# Editing a minibinder against a Streptomyces FMN reductase

The target is an NADPH-dependent FMN reductase from Streptomyces. The binding site combines a largely hydrophobic strand, a glycine-rich loop near the N-terminus, and neighbouring helices and loops. All structures and binding outcomes here are computational predictions rather than measurements.

Target sequence: MSRRSGGGCCRHGRVRGELIDSFDGFVFLVPEYNHSFPGALKNALDYVYREWNDKAAGIISYGGWAAGVRAAEALRLVLAELQVATVRARPTISTHPSFSTGAYVPQEGIDTAVHGMLDQVTAWSGALRGVREARTQKAMAA

Starting binder, 89 residues: RMVVAVIMYFHGFDFGEFNEEQEKKVKDIQSKMILKAIPNLMDMLAKLEKGDGDEEELLEEFEEFMEELTEEFEEELEELLEEVEEEKQ

Computed backbone of the complex, before any changes:
Amino acid sequence: MSRRSGGGCCRHGRVRGELIDSFDGFVFLVPEYNHSFPGALKNALDYVYREWNDKAAGIISYGGWAAGVRAAEALRLVLAELQVATVRARPTISTHPSFSTGAYVPQEGIDTAVHGMLDQVTAWSGALRGVREARTQKAMAA
Amino acid sequence: RMVVAVIMYFHGFDFGEFNEEQEKKVKDIQSKMILKAIPNLMDMLAKLEKGDGDEEELLEEFEEFMEELTEEFEEELEELLEEVEEEKQ
């Protein structure tokens, strides 16, 4: 049976093109460094091109008081070039409560925000899979 | 200096073949995976901020956690899809 989901830390700057190609959507959980997302993620995104195309994504950002929103918007621009449709829902996590206590402090509303984001990601992933499938059928008929 | 970005991958399901209850179950499984990842990431980051533990070991532990987490939820999704297949017969 083929994989139905997957995931991993993107700290090594690489992805497998065959793996990316096999999925219909993604969720990025991303920190903010220097008002942008980490270079390792950029390397992973740059590693392949076509494999990202016509897929959906959600972005969850984390960071200090701004909770990584600048990194999320920078990432959205890069994903647009890769023809990845990012949904409007954008959950954010502040690290400050967890840093002051030394452990995760549950954030009010995160469950609802994640569910709302996934409603959008699943809907758009399905629609864009239809776009890719129609393209494949057209190529086979030619 | 800590750099952790996580990519979680999903197959698009043809929800047209799911009833409303099945669709909700798929979304609940996917949401649960994400909502389990967040506390573990935040706990690791809090430890790194305090200098509590070795950075490379903490990152490896989180990576192992993410591998196990995604395998667990892949199995749950497979079980649900088998149930959907059986109901169509």

The binder lays a strand, residues 5 to 10, between the target's N-terminal loop and its strand around Val27, making backbone hydrogen bonds to both. The binder's first helix covers a patch including target Tyr62, Tyr104 and Leu118, while its second follows the target's N-terminal loop. Each round edits the template, meaning the best design so far, and is compared with it.

## Round 1: A5V, D14P, S31I, I34Y

Binder Ala5 pairs with the backbone of target Cys10 and touches target Leu41, while binder Asp14 grazes target Arg129. In the first helix, Ser31 meets target His115, and Ile34 rests against target Val27, Val114 and Leu118.

The result is a large predicted loss. Binder Val5 loses the backbone pairing and meets target Pro38, and binder Tyr34 no longer reaches target Val114. Extra bulk may fit poorly in either spot, but no single edit can be blamed.

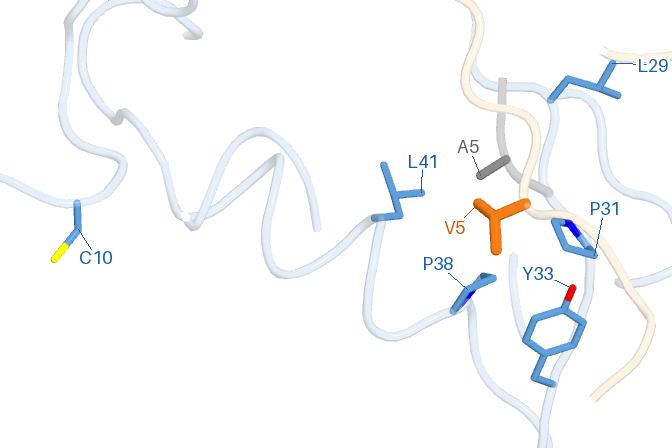
A5V near target Cys10, Pro38 and Leu41, with the old side chain gray, the new one orange and target residues blue. Here and below, any dashes link polar atoms that lie close in one sampled model; only those that persist from model to model count as bonds in the text.

## Round 2: Q30L

Binder Gln30, in the first helix, only brushes target Leu118 and Thr122.

The ranking is essentially unchanged, so the template stays. Leucine settles against target Leu118, but small contacts elsewhere come and go, perhaps cancelling any benefit.

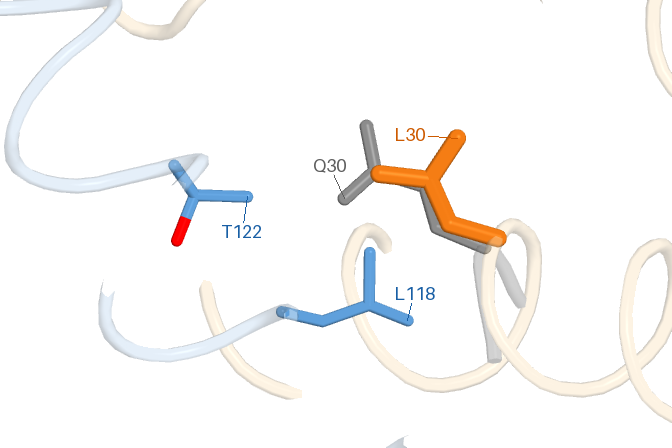
Q30L beside target Leu118 and Thr122.

## Round 3: Y9P

On the binder strand, Tyr9 bonds to the backbone of target Gly6 and also contacts target Gly7, Leu19, Ile20, Phe23 and Phe26.

This variant ranks about level with the template and is not kept. Proline, which lacks a backbone NH, loses the bond and retains only target Phe23. Binder Phe10 picks up target Leu118 and Val121, which may compensate. A residue with many neighbours is not necessarily essential.

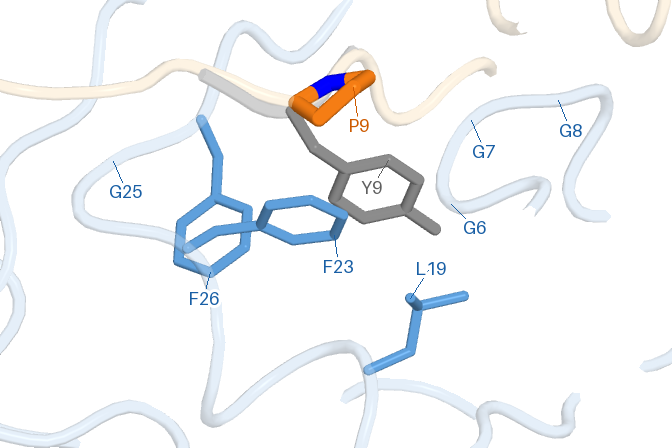
Y9P among target Gly6, Leu19, Phe23 and Phe26.

## Round 4: V3S

Binder Val3 sits in the loop before the strand, against target Tyr33 and Pro38.

The modelled interaction gets stronger, and V3S enters the template. Serine contacts target Pro31 instead, while binder Phe10 gains target Leu118 and binder Lys50 gains target Gly102. A polar, unbranched side chain may let this loop settle more comfortably.

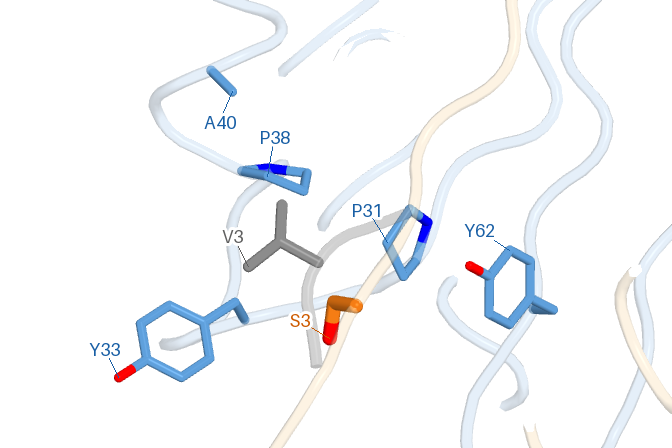
V3S with target Pro31, Tyr33 and Pro38.

## Round 5: Y9I, L35G, D43Y, L45R

Binder Tyr9 lies among target Leu19, Ile20, Phe23 and Phe26. Along the first helix, Leu35 touches target Asp111 and Val114, Asp43 bonds to the backbone of target Tyr104, and Leu45 meets target Tyr62 and Phe99.

Together these edits rank far lower. Binder Ile9 keeps its backbone pairing, but Gly35 loses touch with the target, Tyr43 loses the hydrogen bond, and Arg45 retains only target Tyr62. Since position 9 tolerates proline, the helix edits are likelier causes: glycine tends to destabilize helices, and arginine brings charge to an aromatic patch.

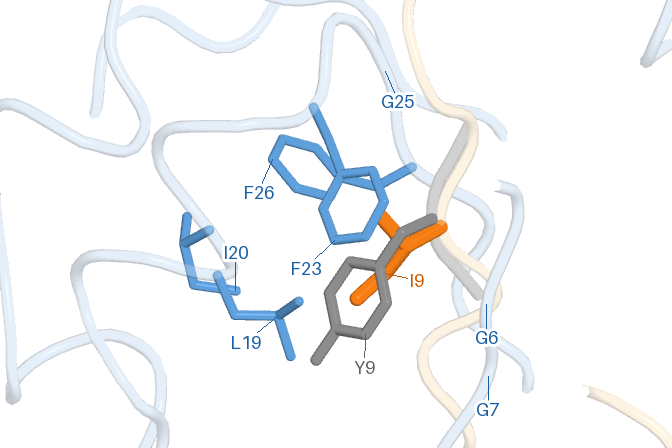
Y9I near target Gly6, Ile20, Phe23 and Phe26.

## Round 6: F10H, H11V, I38T, T70L

Binder Phe10 ends the strand against target Gly25, Phe26, Val27 and Leu118, and its neighbour His11 touches target Phe23. Binder Ile38 meets target Ile93 and Tyr104, while binder Thr70 lies along target Gly6 and Gly7.

The predicted loss is large, and the binder can no longer be placed reliably, so new contacts cannot be read. Making hydrophobic positions 10 and 38 more polar could contribute, as could removing binder His11.

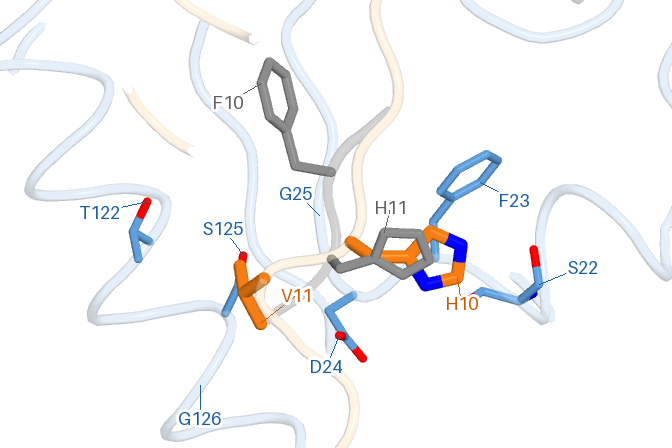
F10H and H11V with target Phe23, Asp24, Gly25 and Thr122.

## Round 7: V6A

Binder Val6 touches target Gly8 and pairs with the backbone of target Leu29.

Alanine ranks lower. The backbone pairing survives, but the glycine contact goes. Valine probably helps both by filling space and through its preference for strand geometry.

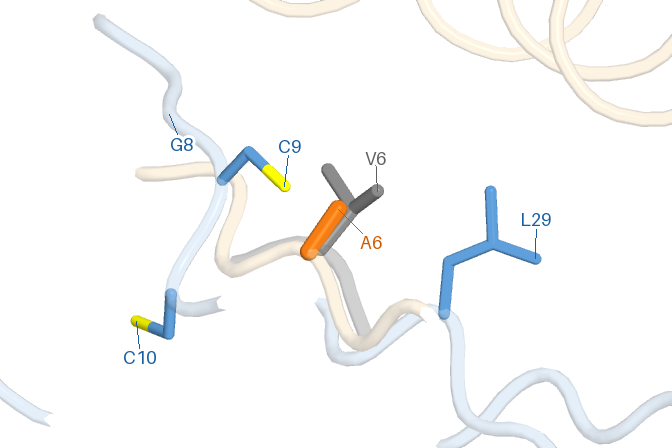
V6A with target Gly8, Cys9, Cys10 and Leu29.

## Round 8: S3F, A5K, V6L, M42A

Binder Ser3 touches target Pro31, binder Ala5 and Val6 pair with target Cys10 and Leu29 respectively, and binder Met42 lies against target Tyr62 and Tyr104.

The modelled interaction gets much weaker, and the binder moves. Its Phe3 and Ala42 still find aromatic partners, but its Lys5 and Leu6 make no lasting contact. A long, charged lysine where alanine faced target Leu41 plausibly disrupts the strand, though that edit is not tested alone.

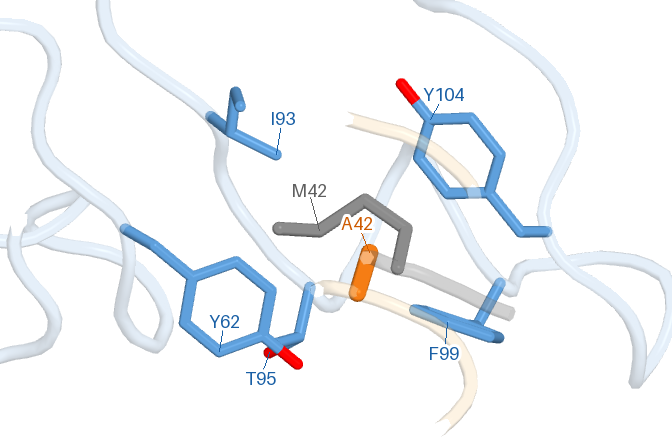
M42A near target Tyr62, Phe99 and Tyr104.

## Round 9: H11A

Binder His11, just past the strand, leans on target Phe23.

This single edit brings a large predicted loss. Alanine only skims target Asp24 and Gly25, and the binder repositions, losing even the distant bond from its Val4 to target Tyr62. Histidine may help hold the strand's exit in place, although its modest contact hardly explains so large an effect.

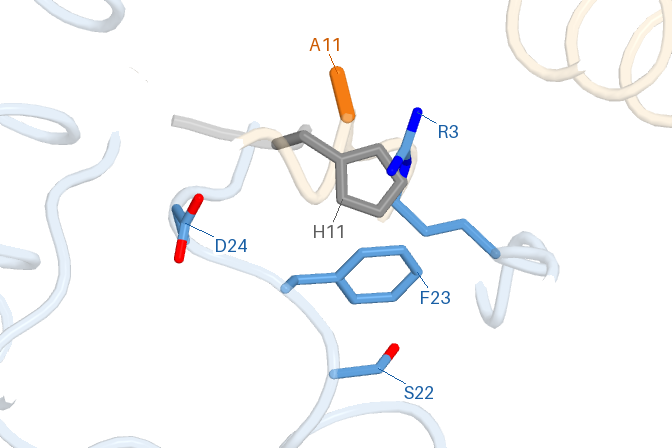
H11A beside target Ser22, Phe23 and Asp24.

## Round 10: Y9F, I34M, L35Y, L41F

Binder Tyr9 pairs with target Gly6. In the first helix, Ile34 and Leu35 share target Val114, and Leu41 contacts target Leu29 and Tyr62.

A predicted loss follows. Binder Phe9 pairs with target Gly7 instead, and binder Phe41 keeps the same partners. Neither Met34 nor Tyr35 reaches target Val114, though binder Ile38 now does. The original aliphatic side chains may fit better, but the effects cannot be separated.

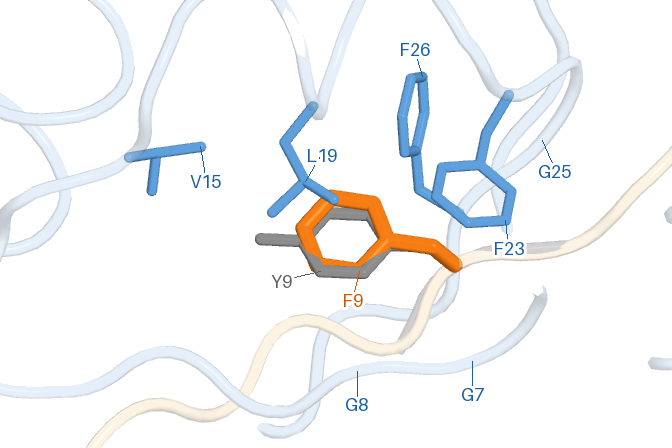
Y9F among target Gly7, Leu19, Phe23 and Phe26.

## Round 11: M8L

In mid-strand, binder Met8 both pairs with the backbone of target Val27 and nestles against that residue.

With leucine, the modelled interaction weakens. The backbone bond remains while the packing disappears, suggesting that methionine's longer, flexible side chain reaches where leucine cannot.

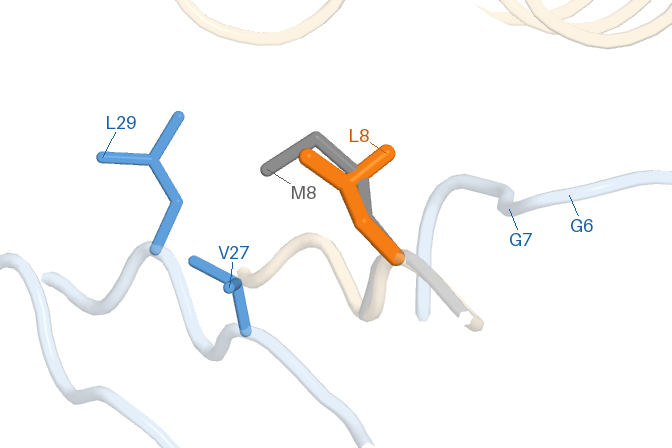
M8L with target Val27 and Leu29.

## Round 12: F10N

Binder Phe10 pairs with the backbones of target Asp24 and Gly25 and occupies a hydrophobic patch of target Phe26, Val27 and Leu118.

The design ranks far lower. Asparagine loses the pairing and makes only glancing contacts. A small polar amide is probably a poor match for this greasy surface, leaving the strand's end unanchored.

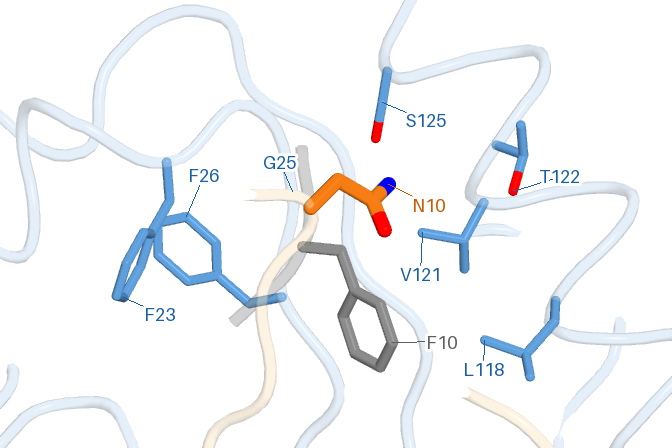
F10N near target Gly25, Phe26, Leu118 and Val121.

## Round 13: F13L, Q30M, I34F, L35R

Binder Phe13 grazes target Gly126, and binder Gln30 grazes target Leu118 and Thr122. Binder Ile34 contacts target Val27, Val114 and Leu118, with its neighbour Leu35 on target Asp111 and Val114.

The outcome is a large predicted loss. Binder Arg35 forms a salt bridge with target Asp111 and binder Phe34 reaches target Ile60, yet the binder sits differently and its Met8 and Phe10 lose packing. An aromatic ring at position 34 may push the helix out of place, which fits round 1 but remains unproven.

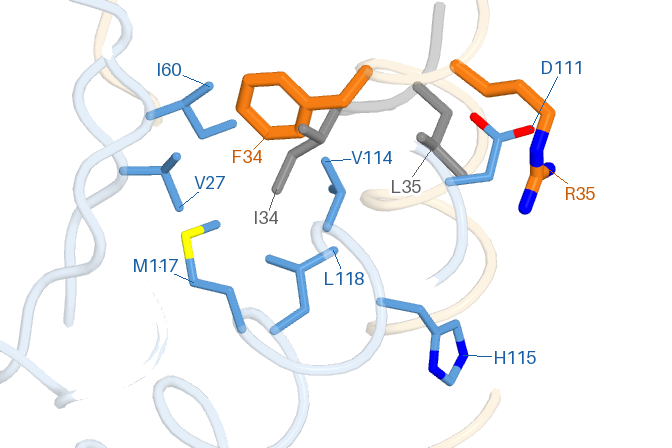
I34F and L35R with target Val27, Ile60, Asp111 and Val114.

## Round 14: V4M, V6G, Y9V, D28E

Binder Val4 touches target Cys9 and bonds through its backbone to target Tyr62. Binder Val6 and Tyr9 pair with target Leu29 and Gly6 respectively, while binder Asp28 just reaches target His115.

The modelled interaction becomes far weaker. Binder Met4, Gly6 and Glu28 have no consistent partners, and Val9 only brushes the target. Flexible glycine may loosen the strand, in line with V6A, though the other edits could contribute.

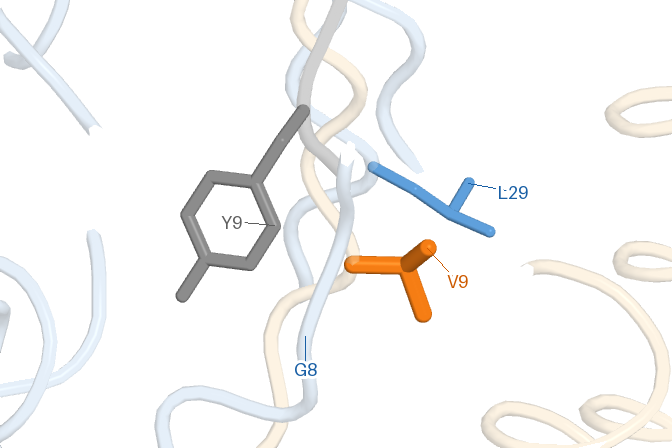
Y9V near target Gly8 and Leu29, with the old binder laid onto the new pose.

## Round 15: I7N, G12S, D43E, L45D

Binder Ile7 pairs with target Gly8 and contacts target Cys10, Phe28 and Leu41. The backbone of binder Gly12 bonds to target Asp24 and Arg129. Binder Asp43 bonds to target Tyr104, and binder Leu45 meets target Tyr62 and Phe99.

This combination ranks much lower, with the binder displaced. Its Asn7 now pairs with target Leu29, suggesting that the strand has slipped out of register. Binder Ser12 moves to target Arg4 and Phe23, and binder Asp45 bonds to target Tyr33. Polar groups at positions 7 and 45 probably suit the original hydrophobic surroundings poorly.

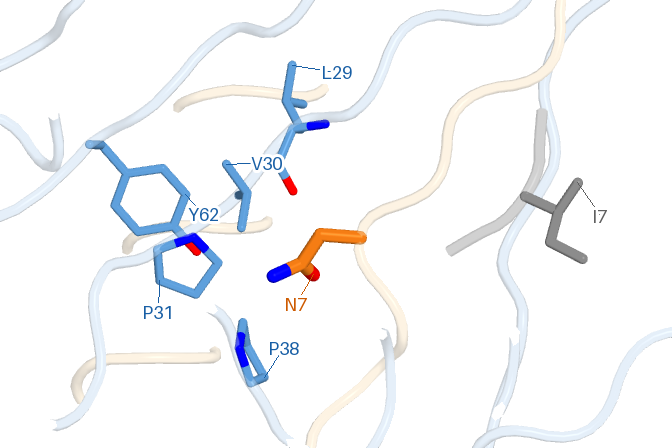
I7N near target Leu29 and Pro31, with the old binder superimposed on the new pose.

## Round 16: S3Q, V4P, F10I, E67D

Binder Ser3 touches target Pro31, and binder Val4 engages target Cys9 and Tyr62. Binder Phe10 lies against target Phe26, Val27 and Leu118, while Glu67, in the second helix, grazes target Ser5.

The edits give a predicted gain and are all carried forward. Binder Gln3 adds target Tyr33 and Tyr62, and Pro4 keeps valine's contacts while possibly stiffening the loop. Binder Ile10 preserves the backbone pairing and adds target Val121, whereas Asp67 stays peripheral. Binder His11 trades target Phe23 for a hydrogen bond to target Arg129, and binder Phe13 bonds to target Thr122. Both ends of the strand seem better seated, but no edit can take sole credit.

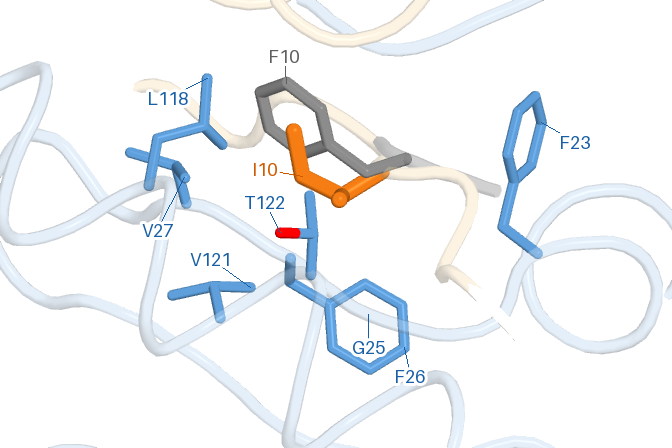
F10I among target Phe26, Val27, Leu118 and Val121.

## The resulting design

The round 16 design ranks highest overall and has a confidently predicted interface. It differs from the start by V3Q, V4P, F10I and E67D.

Final binder: RMQPAVIMYIHGFDFGEFNEEQEKKVKDIQSKMILKAIPNLMDMLAKLEKGDGDEEELLEEFEEFMDELTEEFEEELEELLEEVEEEKQ

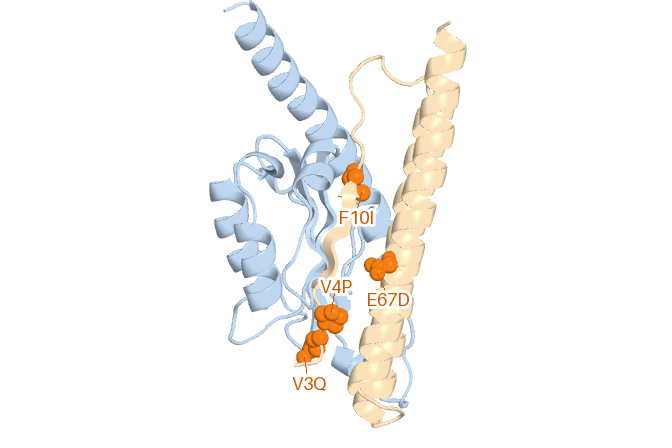
The final complex, with the target pale blue, the binder pale orange and side chains that differ from the start as orange spheres.

## What this target wants from a binder

The predictions favor a binder strand held in register between the target's N-terminal loop and hydrophobic strand. Single edits support valine over alanine at binder position 6, methionine over leucine at 8, and histidine over alanine at 11. Position 10 appears to need a sizeable hydrophobic side chain, either phenylalanine or isoleucine. Combined edits suggest keeping position 5 small and position 7 hydrophobic. Position 3 does well with serine, or with glutamine alongside binder Pro4, while position 9 tolerates proline and position 30 leucine.

On the first helix, the predictions favor keeping binder Ile34, Leu35, Ile38, Leu41, Met42 and Leu45 as a nonpolar face, though this evidence comes entirely from combined edits. They argue against trimming the strand's anchors, putting polar groups into hydrophobic patches, and probably placing aromatic bulk at position 34. A new salt bridge or hydrogen bond is not expected to help if the strand loses its fit along the way.